# Side-chain changes in a minibinder against a DUF934 domain-containing protein

Target, a DUF934 domain-containing protein from Erythrobacteraceae: MPLLDAKGLTQDEATFVELDALDSVLCDRGPGDRIGVQVPAEADGESLARGASRADLIAITFEKTGNGRIFSLAETLRQRGYRGTIRVVGPLIPDQFAFALACGIDQVEITEEHLARQPLEQWRAAAATITRTYVGPDGIFARRAQARKAERGAA

Starting design, a 66-residue minibinder: GHHFAEGKSYEDIKKVMYYEKEKRYRVLVKMKNGKYVYLKFETKKEYDEFLEEVKKYVGEKKIFKV

Computed backbone of the complex, before any changes:
């Protein structure tokens, strides 16, 4: 299956193990082995962050377009300090790839049929054109409210 | 015009995707020029207000929960 990152098509081979086997496999791994775990999007984020912290890669599988759990799970992993690769495996679209990258997902694995319908340039454009804005407690509208308050105060 | 971020007008919004999980309020705005704006809201209040405001400028078929 095609694998995409922020630069386009890529290759990233890993041996996938069950989460409960991870520590044992890591203990016995050879030089250069790249060990991943594969979990469903419904996985508990806090438990995954603790149990998979030593994995080189976490692959999150989902079956339906629009499963927001992939984004929330990735954010939890990053907030808990996971520095490995986060991959999602499933029917993502280019607009959602922009969302995925913003949430800390590194890679998407899709079918060849899917990539034929939504060509590589759409995925590259989504990766290249993201502006990130934090909206604090005062919100987007607070700047305008503060300006109106200052104007009325000056009168 | 009416702006939701520096240089970003509501009138130039093409579509919006959003999710809300575990007190995370996230919105991705796709602009008509193909650029994306990712918004992280700290509060549900501001997130809800933004999504309601967007409805004045785009059809509900262009606002997607993920």
């Amino acid at each position: 299956m095609p694998l995409l990152d922020a630069k386009g098509l890529t290759q990233d081979e890993a041996t996938f193990v069950e989460l409960d086997a991870l520590d044992s496999v890591l203990c016995d791994r050879g030089p250069g082995d790249r060990i991943g775990v594969q979990v469903p999007a419904e996985a508990d984020g806090e438990s995954l962050a603790r149990g998979a912290s030593r994995a080189d890669l976490i692959a999150i599988t989902f079956e339906k377009t629009g499963n927001g759990r992939i984004f929330s799970l990735a954010e939890t992993l990053r907030q808990r300090g996971y520095r490995g690769t986060i991959r999602v495996v499933g029917p993502l679209i280019p607009d959602q790839f922009a969302f995925a990258l913003a949430c800390g997902i590194d890679q998407v694995e899709i079918t060849e049929e899917h990539l034929a319908r939504q060509p590589l340039e759409q995925w590259r454009a989504a990766a290249a054109t993201i502006t990130r804005t934090y909206v604090g407690p005062d919100g987007i509208f607070a700047r305008r409210a503060q300006a109106r308050k200052a104007e009325r105060g000056a009168a | 015009g009416h702006h939701f971020a520096e240089g970003k007008s509501y009138e130039d919004i093409k579509k919006v995707m959003y999710y809300e999980k575990e007190k995370r309020y996230r919105v991705l705005v796709k602009m008509k020029n193909g650029k994306y704006v990712y918004l992280k809201f700290e509060t549900k209040k501001e997130y809800d207000e933004f999504l309601e405001e967007v409805k004045k400028y785009v059809g509900e078929k262009k606002i997607f929960k993920v």

The site comprised a helical face of the target, including S72, E75, D95 and F99, and an adjoining loop around T131. The binder initially laid its first two strands against the helices and paired the backbone of its third with the loop. All structures and outcomes reported here were computational predictions, and none came from an assay.

Each candidate carried changes to the binder and was compared with the parent sequence, the best design up to that point.

## 1. K21Y/K65E

Binder K21, on the first strand, lay against target G68, R69 and S72, close to the like charge of R69. K65, on the fourth strand, had no stable contact. Modelling placed K21Y/K65E above the starting design.

Y21 packed against target R69 and S72, and E65 against G66. Binder R24 gained a salt bridge to target E75, and binder V66 a backbone hydrogen bond to target G68. Relief of charge repulsion probably helped, though the changes were not separated. This candidate became the parent sequence.

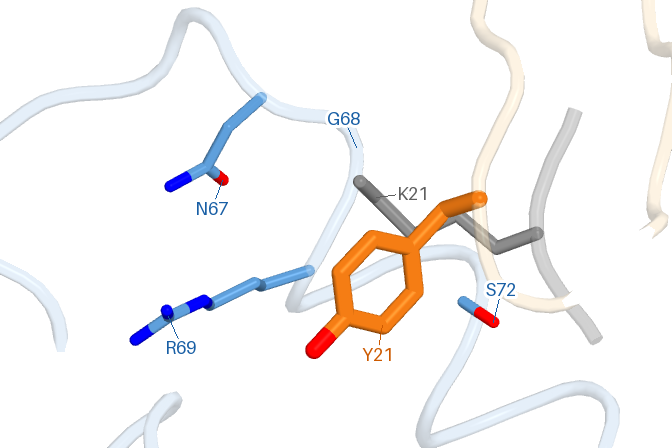
K21Y beside target N67, G68, R69 and S72, with the old side chain gray, the new one orange and target residues blue. Each close-up shows one of several predicted models, with close polar atoms joined by dashes; the text follows the consensus of the predictions, so the two can differ.

## 2. L28R/K35L

L28, on the second strand, rested on target A98 and F99, while K35, on the third, touched T129. Against the parent sequence, L28R/K35L was predicted to be a far weaker binder.

No reliable binding arrangement emerged, so new contacts could not be assigned. Forcing a charged arginine onto a hydrophobic patch was a plausible cause.

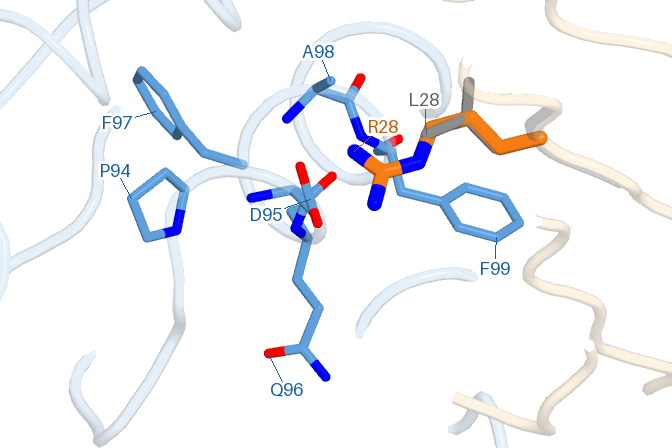
L28R, overlaid on the earlier design's pose, near target D95, A98 and F99.

## 3. R24Q/E46D

R24, on the second strand, hydrogen-bonded to target S72, T76 and Q79 and formed a salt bridge with E75. E46, in the binder's helix, touched target P137. R24Q/E46D loosened the predicted hold on the target.

Q24 kept hydrogen bonds to S72 and T76 but lost E75 and Q79, and D46 only grazed V135. Glutamine seemingly lacked the reach and charge to replace arginine.

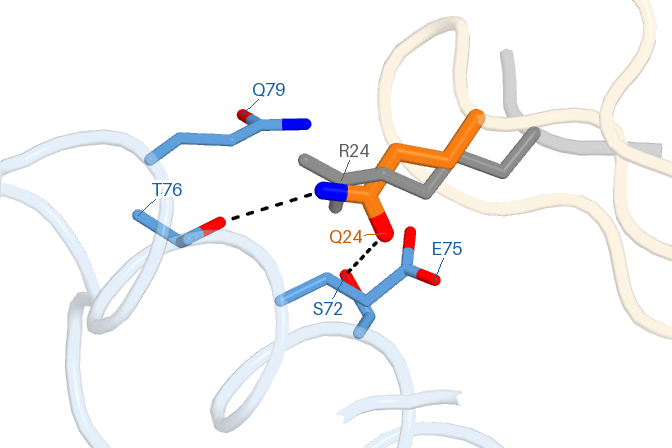
R24Q with target S72, E75, T76 and Q79.

## 4. Y21W/E46N

Y21 packed against target R69 and S72, and E46 against P137. The Y21W/E46N variant was computed to bind more weakly than the parent sequence.

W21 hydrogen-bonded to S72 but left R69, while N46 hydrogen-bonded to the target backbone at G136 and P137. The larger ring may have fitted less well, and the new bonds evidently did not compensate.

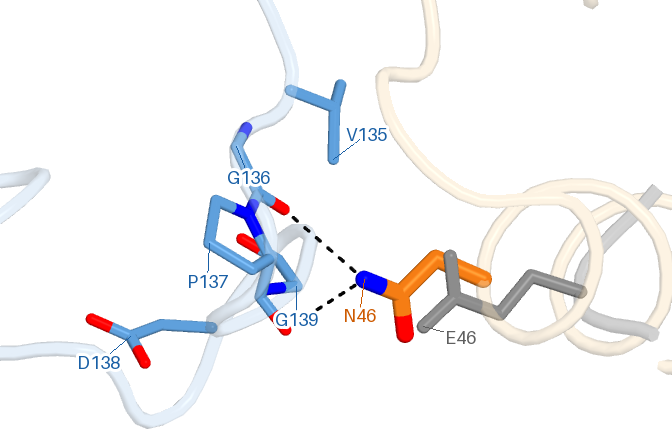
E46N beside the target segment from V135 to G139.

## 5. R24L/E65A

R24 linked target S72, E75, T76 and Q79, and binder E65 lay against target G66. The predicted result of R24L/E65A was much poorer binding.

L24 retained only packing against S72, and A65 had no lasting contact. Leucine's side chain cannot form hydrogen bonds or salt bridges, which probably made it a poor match for this polar patch.

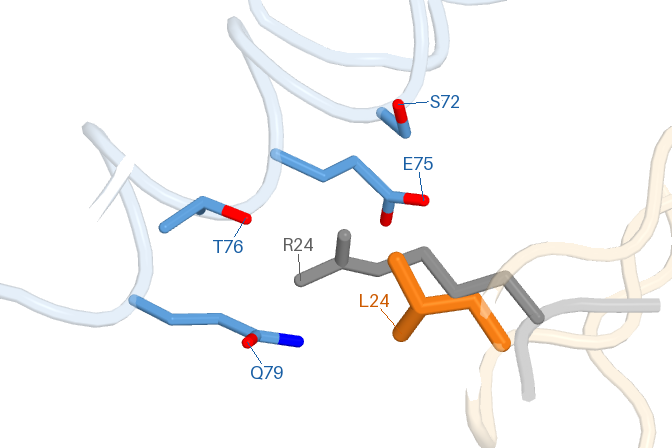
R24L with target S72, E75, T76 and Q79.

## 6. K30T/Y38F

K30, on the second strand, formed a salt bridge with target D95. Y38, on the third, covered F99, A102, C103 and R132 and paired its backbone with T131 and T133. The calculations judged K30T/Y38F detrimental.

T30 lost D95. F38 stayed on F99 and A102, but its backbone partners shifted to R132 and Y134. Binder Y19 and R24 also lost their bonds to target E75. Either the missing charge or the shifted pairing could have been responsible.

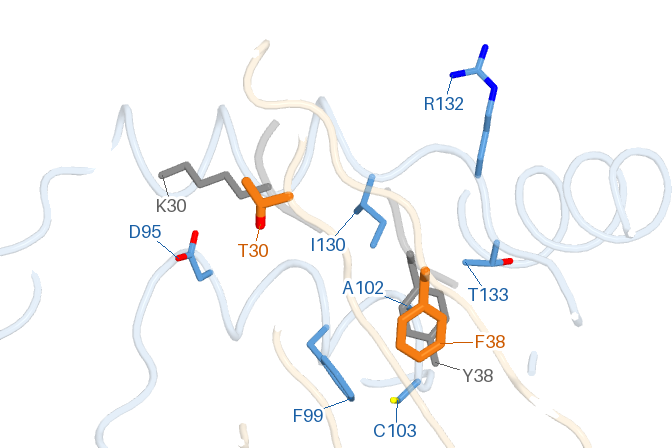
Y38F and K30T near target D95, F99, A102, C103, R132 and T133.

## 7. K40F/E65T

K40, on the third strand, made backbone hydrogen bonds with target T133 and V135, and binder E65 touched target G66. Modelling placed K40F/E65T below the parent sequence.

F40 kept those bonds and added packing against R132, T133 and Y134, while binder T65 only brushed target G66 and N67. The contacts offered no clear explanation beyond that weakened touch.

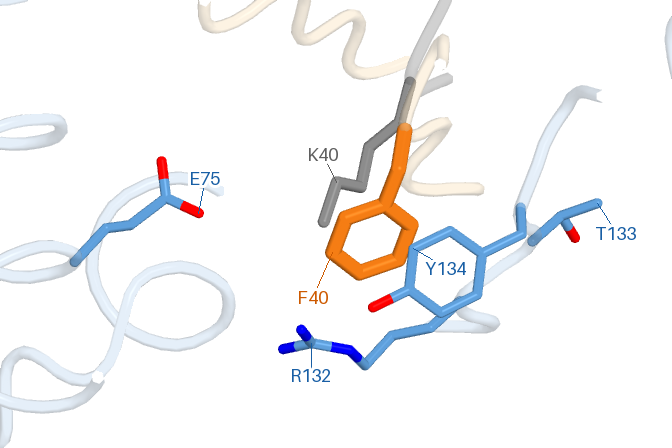
K40F with target E75, R132, T133 and Y134.

## 8. Y21F/R24F

Y21 lay on target R69 and S72, beside the hydrogen-bond network of binder R24. Against the parent sequence, Y21F/R24F was expected to be a much weaker binder.

F21 touched only S72, and F24 packed against E75 and Q79 without bonding to them. Binder Y19 also lost its hydrogen bond to E75. Leaving that carboxylate short of polar partners was probably costly.

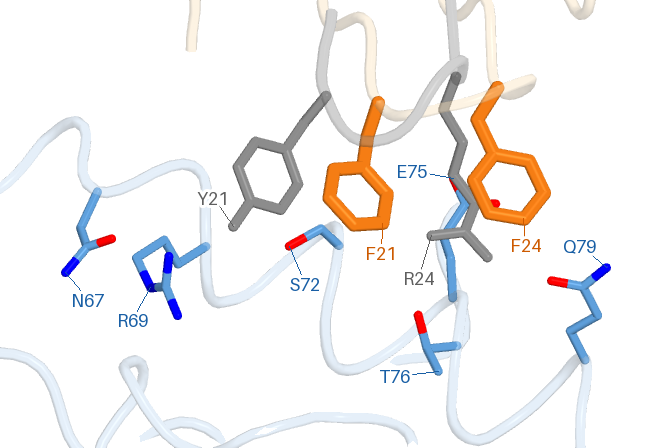
R24F and Y21F near target R69, S72, E75, T76 and Q79.

## 9. V27S/V37N

V27, on the second strand, only skimmed target F99, as V37, on the third, did T131 and T133. V27S/V37N left the predicted hold about as it was.

S27 and N37 remained in marginal contact with F99 and T131, respectively. Both positions seemed peripheral enough to accept polar side chains. The parent sequence was retained.

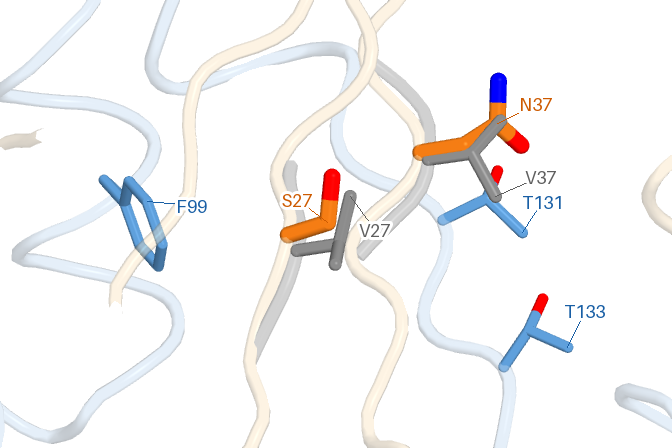
V37N and V27S near target F99, T131 and T133.

## 10. Y21K/K35R

Y21 packed against target R69 and S72, and K35 against T129. The Y21K/K35R variant was modelled as a weaker binder than the parent sequence.

R35 kept the T129 contact, but K21 again brought a positive charge near R69. The salt bridge from binder R24 to target E75 and the backbone bond from binder V66 to target G68 both disappeared. Because E65 was still present, this suggested that Y21 had contributed to the first candidate's gain.

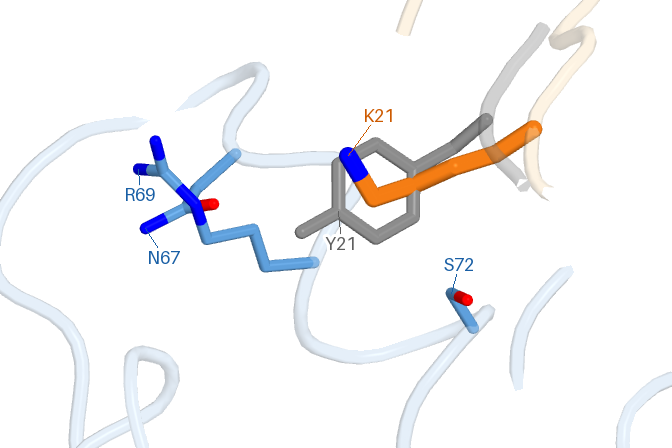
Y21K beside target N67, R69 and S72.

## 11. K30F/F41Y

K30 was paired with target D95, and F41, in the loop after the third strand, rested on V135. The predicted result of K30F/F41Y was far poorer binding.

The model could not place this candidate on the target with confidence. A bulky, uncharged ring facing an aspartate was a likely cause, although F41Y could not be excluded.

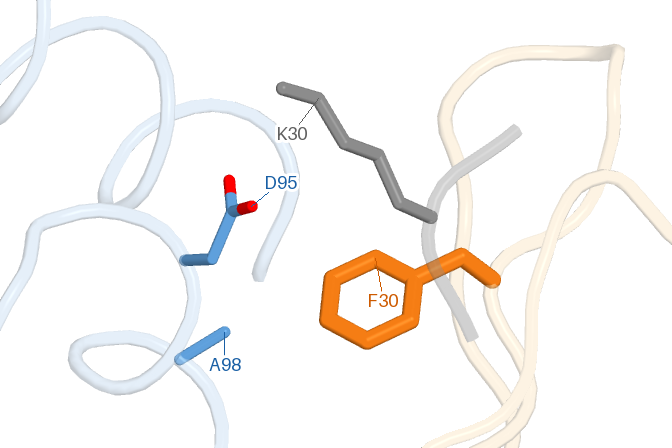
K30F near target D95 and A98.

## 12. Y36F/F41L

Y36, on the third strand, hydrogen-bonded to target D95, packed against D95, A98, A126 and I130, and paired its backbone with T129 and T131. F41 touched V135. The calculations judged Y36F/F41L detrimental.

F36 still packed against D95, A98 and A126 but lost I130 and its hydrogen bonds, and L41 made no persistent contact. Binder K40 also came unpaired from the target loop. The tyrosine hydroxyl may have anchored the strand by holding D95.

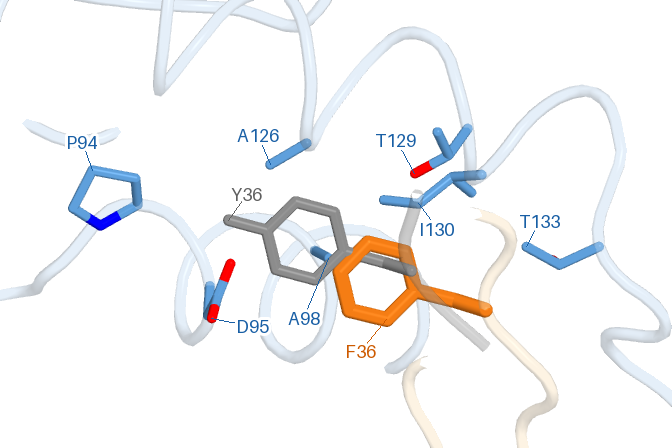
Y36F among target D95, A98, A126, T129 and I130.

## 13. R26K/E42D

R26, on the second strand, formed a salt bridge with target E75 and packed against F99. The loop residue E42 only grazed V135. Modelling placed R26K/E42D far below the parent sequence.

K26 kept both interactions, and D42 remained marginal. Elsewhere, binder M17 lost target F99, Y38 lost C103, and R24 lost a hydrogen bond to S72. These conservative changes may have disturbed the seating of the sheet, but the contacts did not fully explain so large a drop.

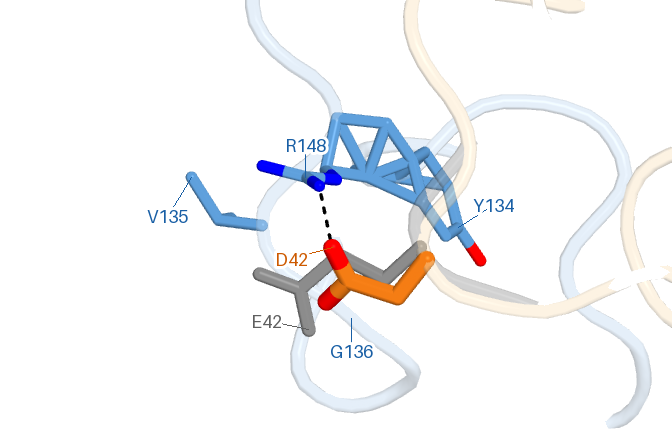
E42D, with the old binder overlaid on the new pose, near target Y134, V135, G136 and R148.

## 14. V37L/K40W

V37 lightly touched target T131 and T133, and the K40 backbone paired with T133 and V135. Against the parent sequence, V37L/K40W was predicted to be the weaker binder.

L37 packed against T131, and W40 kept the pairing while adding contact with Y134. The contacts did not explain the decline, but an aromatic residue at position 40 had again accompanied one.

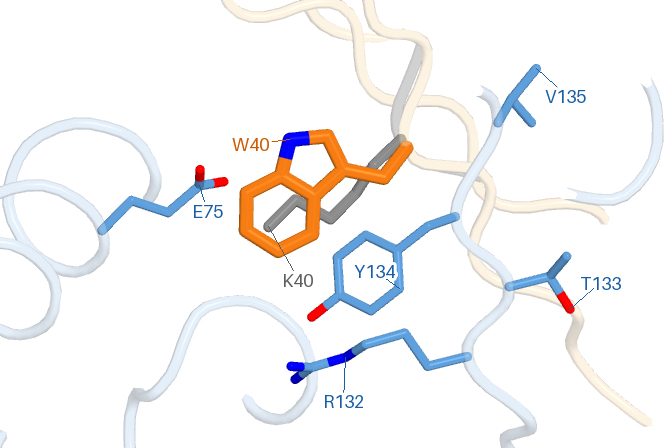
K40W with target E75, R132, T133, Y134 and V135.

## 15. K15M/K40P

K15, on the first strand, formed a salt bridge with target D95, and K40 was backbone-bonded to T133 and V135. K15M/K40P tightened the predicted hold.

M15 packed against D95, and binder M17 gained contact with target Q96. P40, which has no backbone amide hydrogen, lost the pairing and only brushed T133, while binder F41 left V135. The salt bridge and this end of the pairing thus appeared dispensable, perhaps offset by better packing along the first strand. Neither change was tested alone, and both entered the parent sequence.

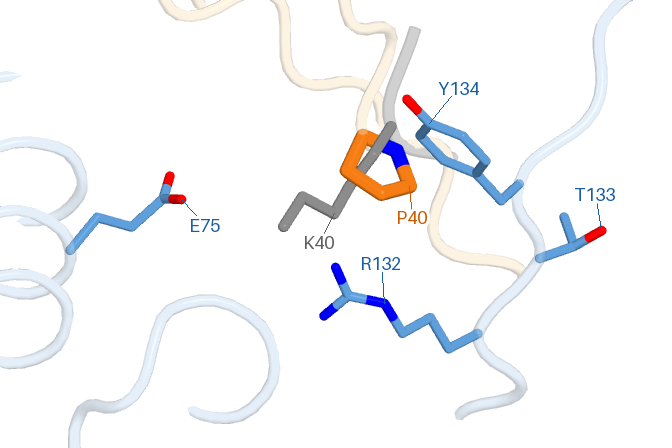
K40P with target E75, R132, T133 and Y134.

## 16. Y21F/Y36L

In the new parent sequence, Y21 packed against target R69 and S72 and hydrogen-bonded to R69. Y36 linked D95 and A98 to A126 and the loop from T129 to T131. The Y21F/Y36L variant was computed to bind far more weakly.

F21 kept its packing but lost the hydrogen bond. L36 retained A126, I130 and T131 but lost D95, A98 and T129, and binder M15 also left D95. Leucine was probably too short and nonpolar to bridge this site.

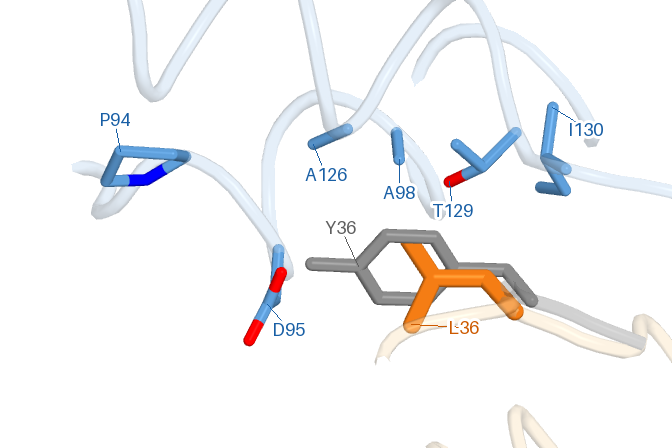
Y36L among target D95, A98, A126, T129 and I130.

## 17. K8Y/V54A

Neither K8, in an early loop, nor V54, in the binder's helix, had a stable contact with the target. The predicted result of K8Y/V54A was improved binding.

Y8 hydrogen-bonded to target T131, A54 remained outside the interface, and binder K35 lost its packing against target T129. The new bond was the simplest explanation, although V54A might have acted through the binder's fold. Both changes were carried forward.

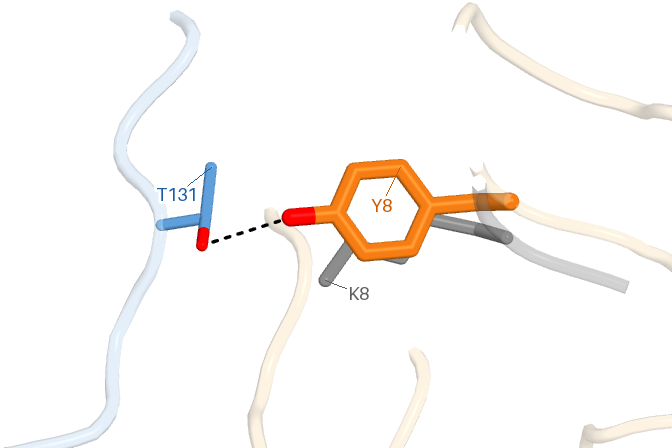
K8Y beside target T131.

## 18. V27A/V66T

V27 skimmed target F99. V66, the binder's last residue, packed against target F71 and F99 and made a backbone hydrogen bond with target G66. The calculations judged V27A/V66T detrimental.

A27 remained marginal, while binder T66 kept the valine's contacts and added a hydrogen bond to target Q96. Since position 27 had tolerated serine, the likelier cost was a polar hydroxyl placed against the two aromatic rings.

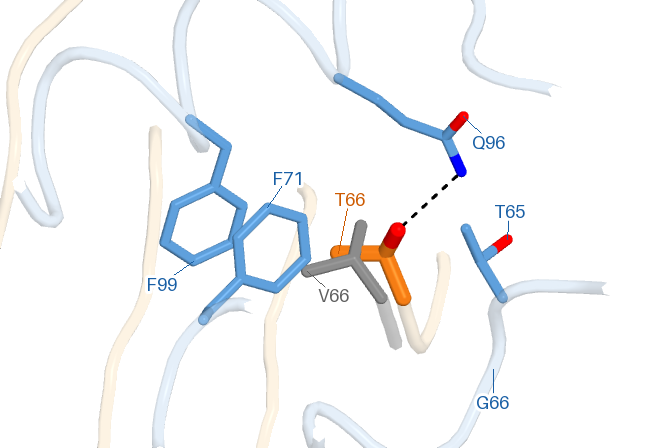
Binder V66T with target T65, G66, F71, Q96 and F99.

## 19. K30M/K35R

K30 formed a salt bridge with target D95, and K35 lay at the fringe of T129. Modelling placed K30M/K35R far below the parent sequence.

M30 only grazed D95, and R35 stayed marginal. Binder Y36 lost its packing against target D95 and A126, and Y38 its backbone bond to T131. As with threonine and phenylalanine at position 30, the missing charge was the likely cause, here apparently unsettling the neighbouring strand.

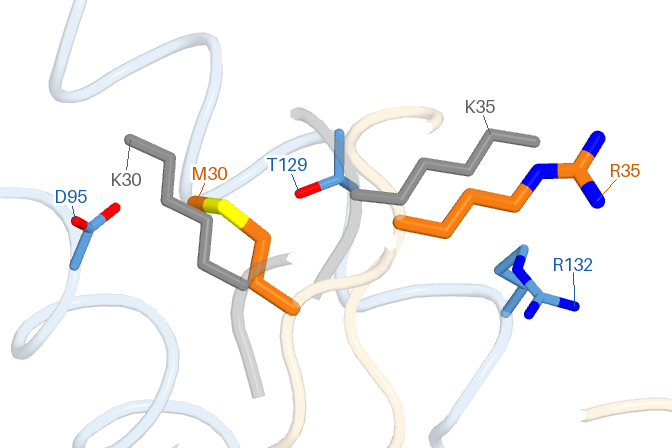
K35R and K30M near target D95, T129 and R132.

## The final design and what the target favored

The best design came from candidate 17 and carried K8Y/K15M/K21Y/K40P/V54A/K65E. It was predicted to bind far better than the starting design, with a confidently modelled interface.

Final sequence: GHHFAEGYSYEDIKMVMYYEYEKRYRVLVKMKNGKYVYLPFETKKEYDEFLEEAKKYVGEKKIFEV

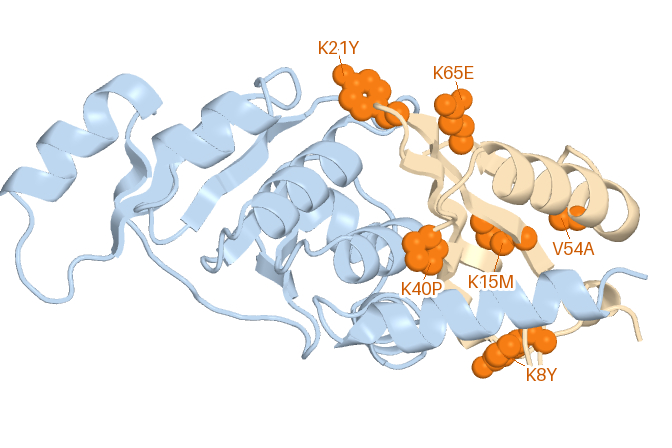
The final complex, with the target pale blue, the binder pale orange and the side chains that differed from the start as orange spheres.

Because changes came in pairs, preferences at single positions remained inferences. The predictions favored a hydrophobic centre, with binder M17, Y19, L28, Y38 and V66 gathered around target F99 and its neighbours. Around it they favored long, positive side chains facing the target's acids: R24 and R26 at E75, and K30 at D95.

Tyrosine suited binder positions that combined packing with hydrogen bonding, namely Y36 at target D95, Y21 at R69 and Y19 at E75, with Y8 adding a bond to T131. Backbone pairing with target T129 and T131 persisted in the best design, whereas pairing with T133 and V135 was expendable. Binder position 15 accepted methionine, and positions 27 and 37 tolerated polar residues.

The predictions argued against a positive charge facing target R69, charged or polar side chains at binder positions 28 and 66, aromatic rings at position 40, and any loss of the charges at positions 24 and 30 or of the tyrosine at position 36.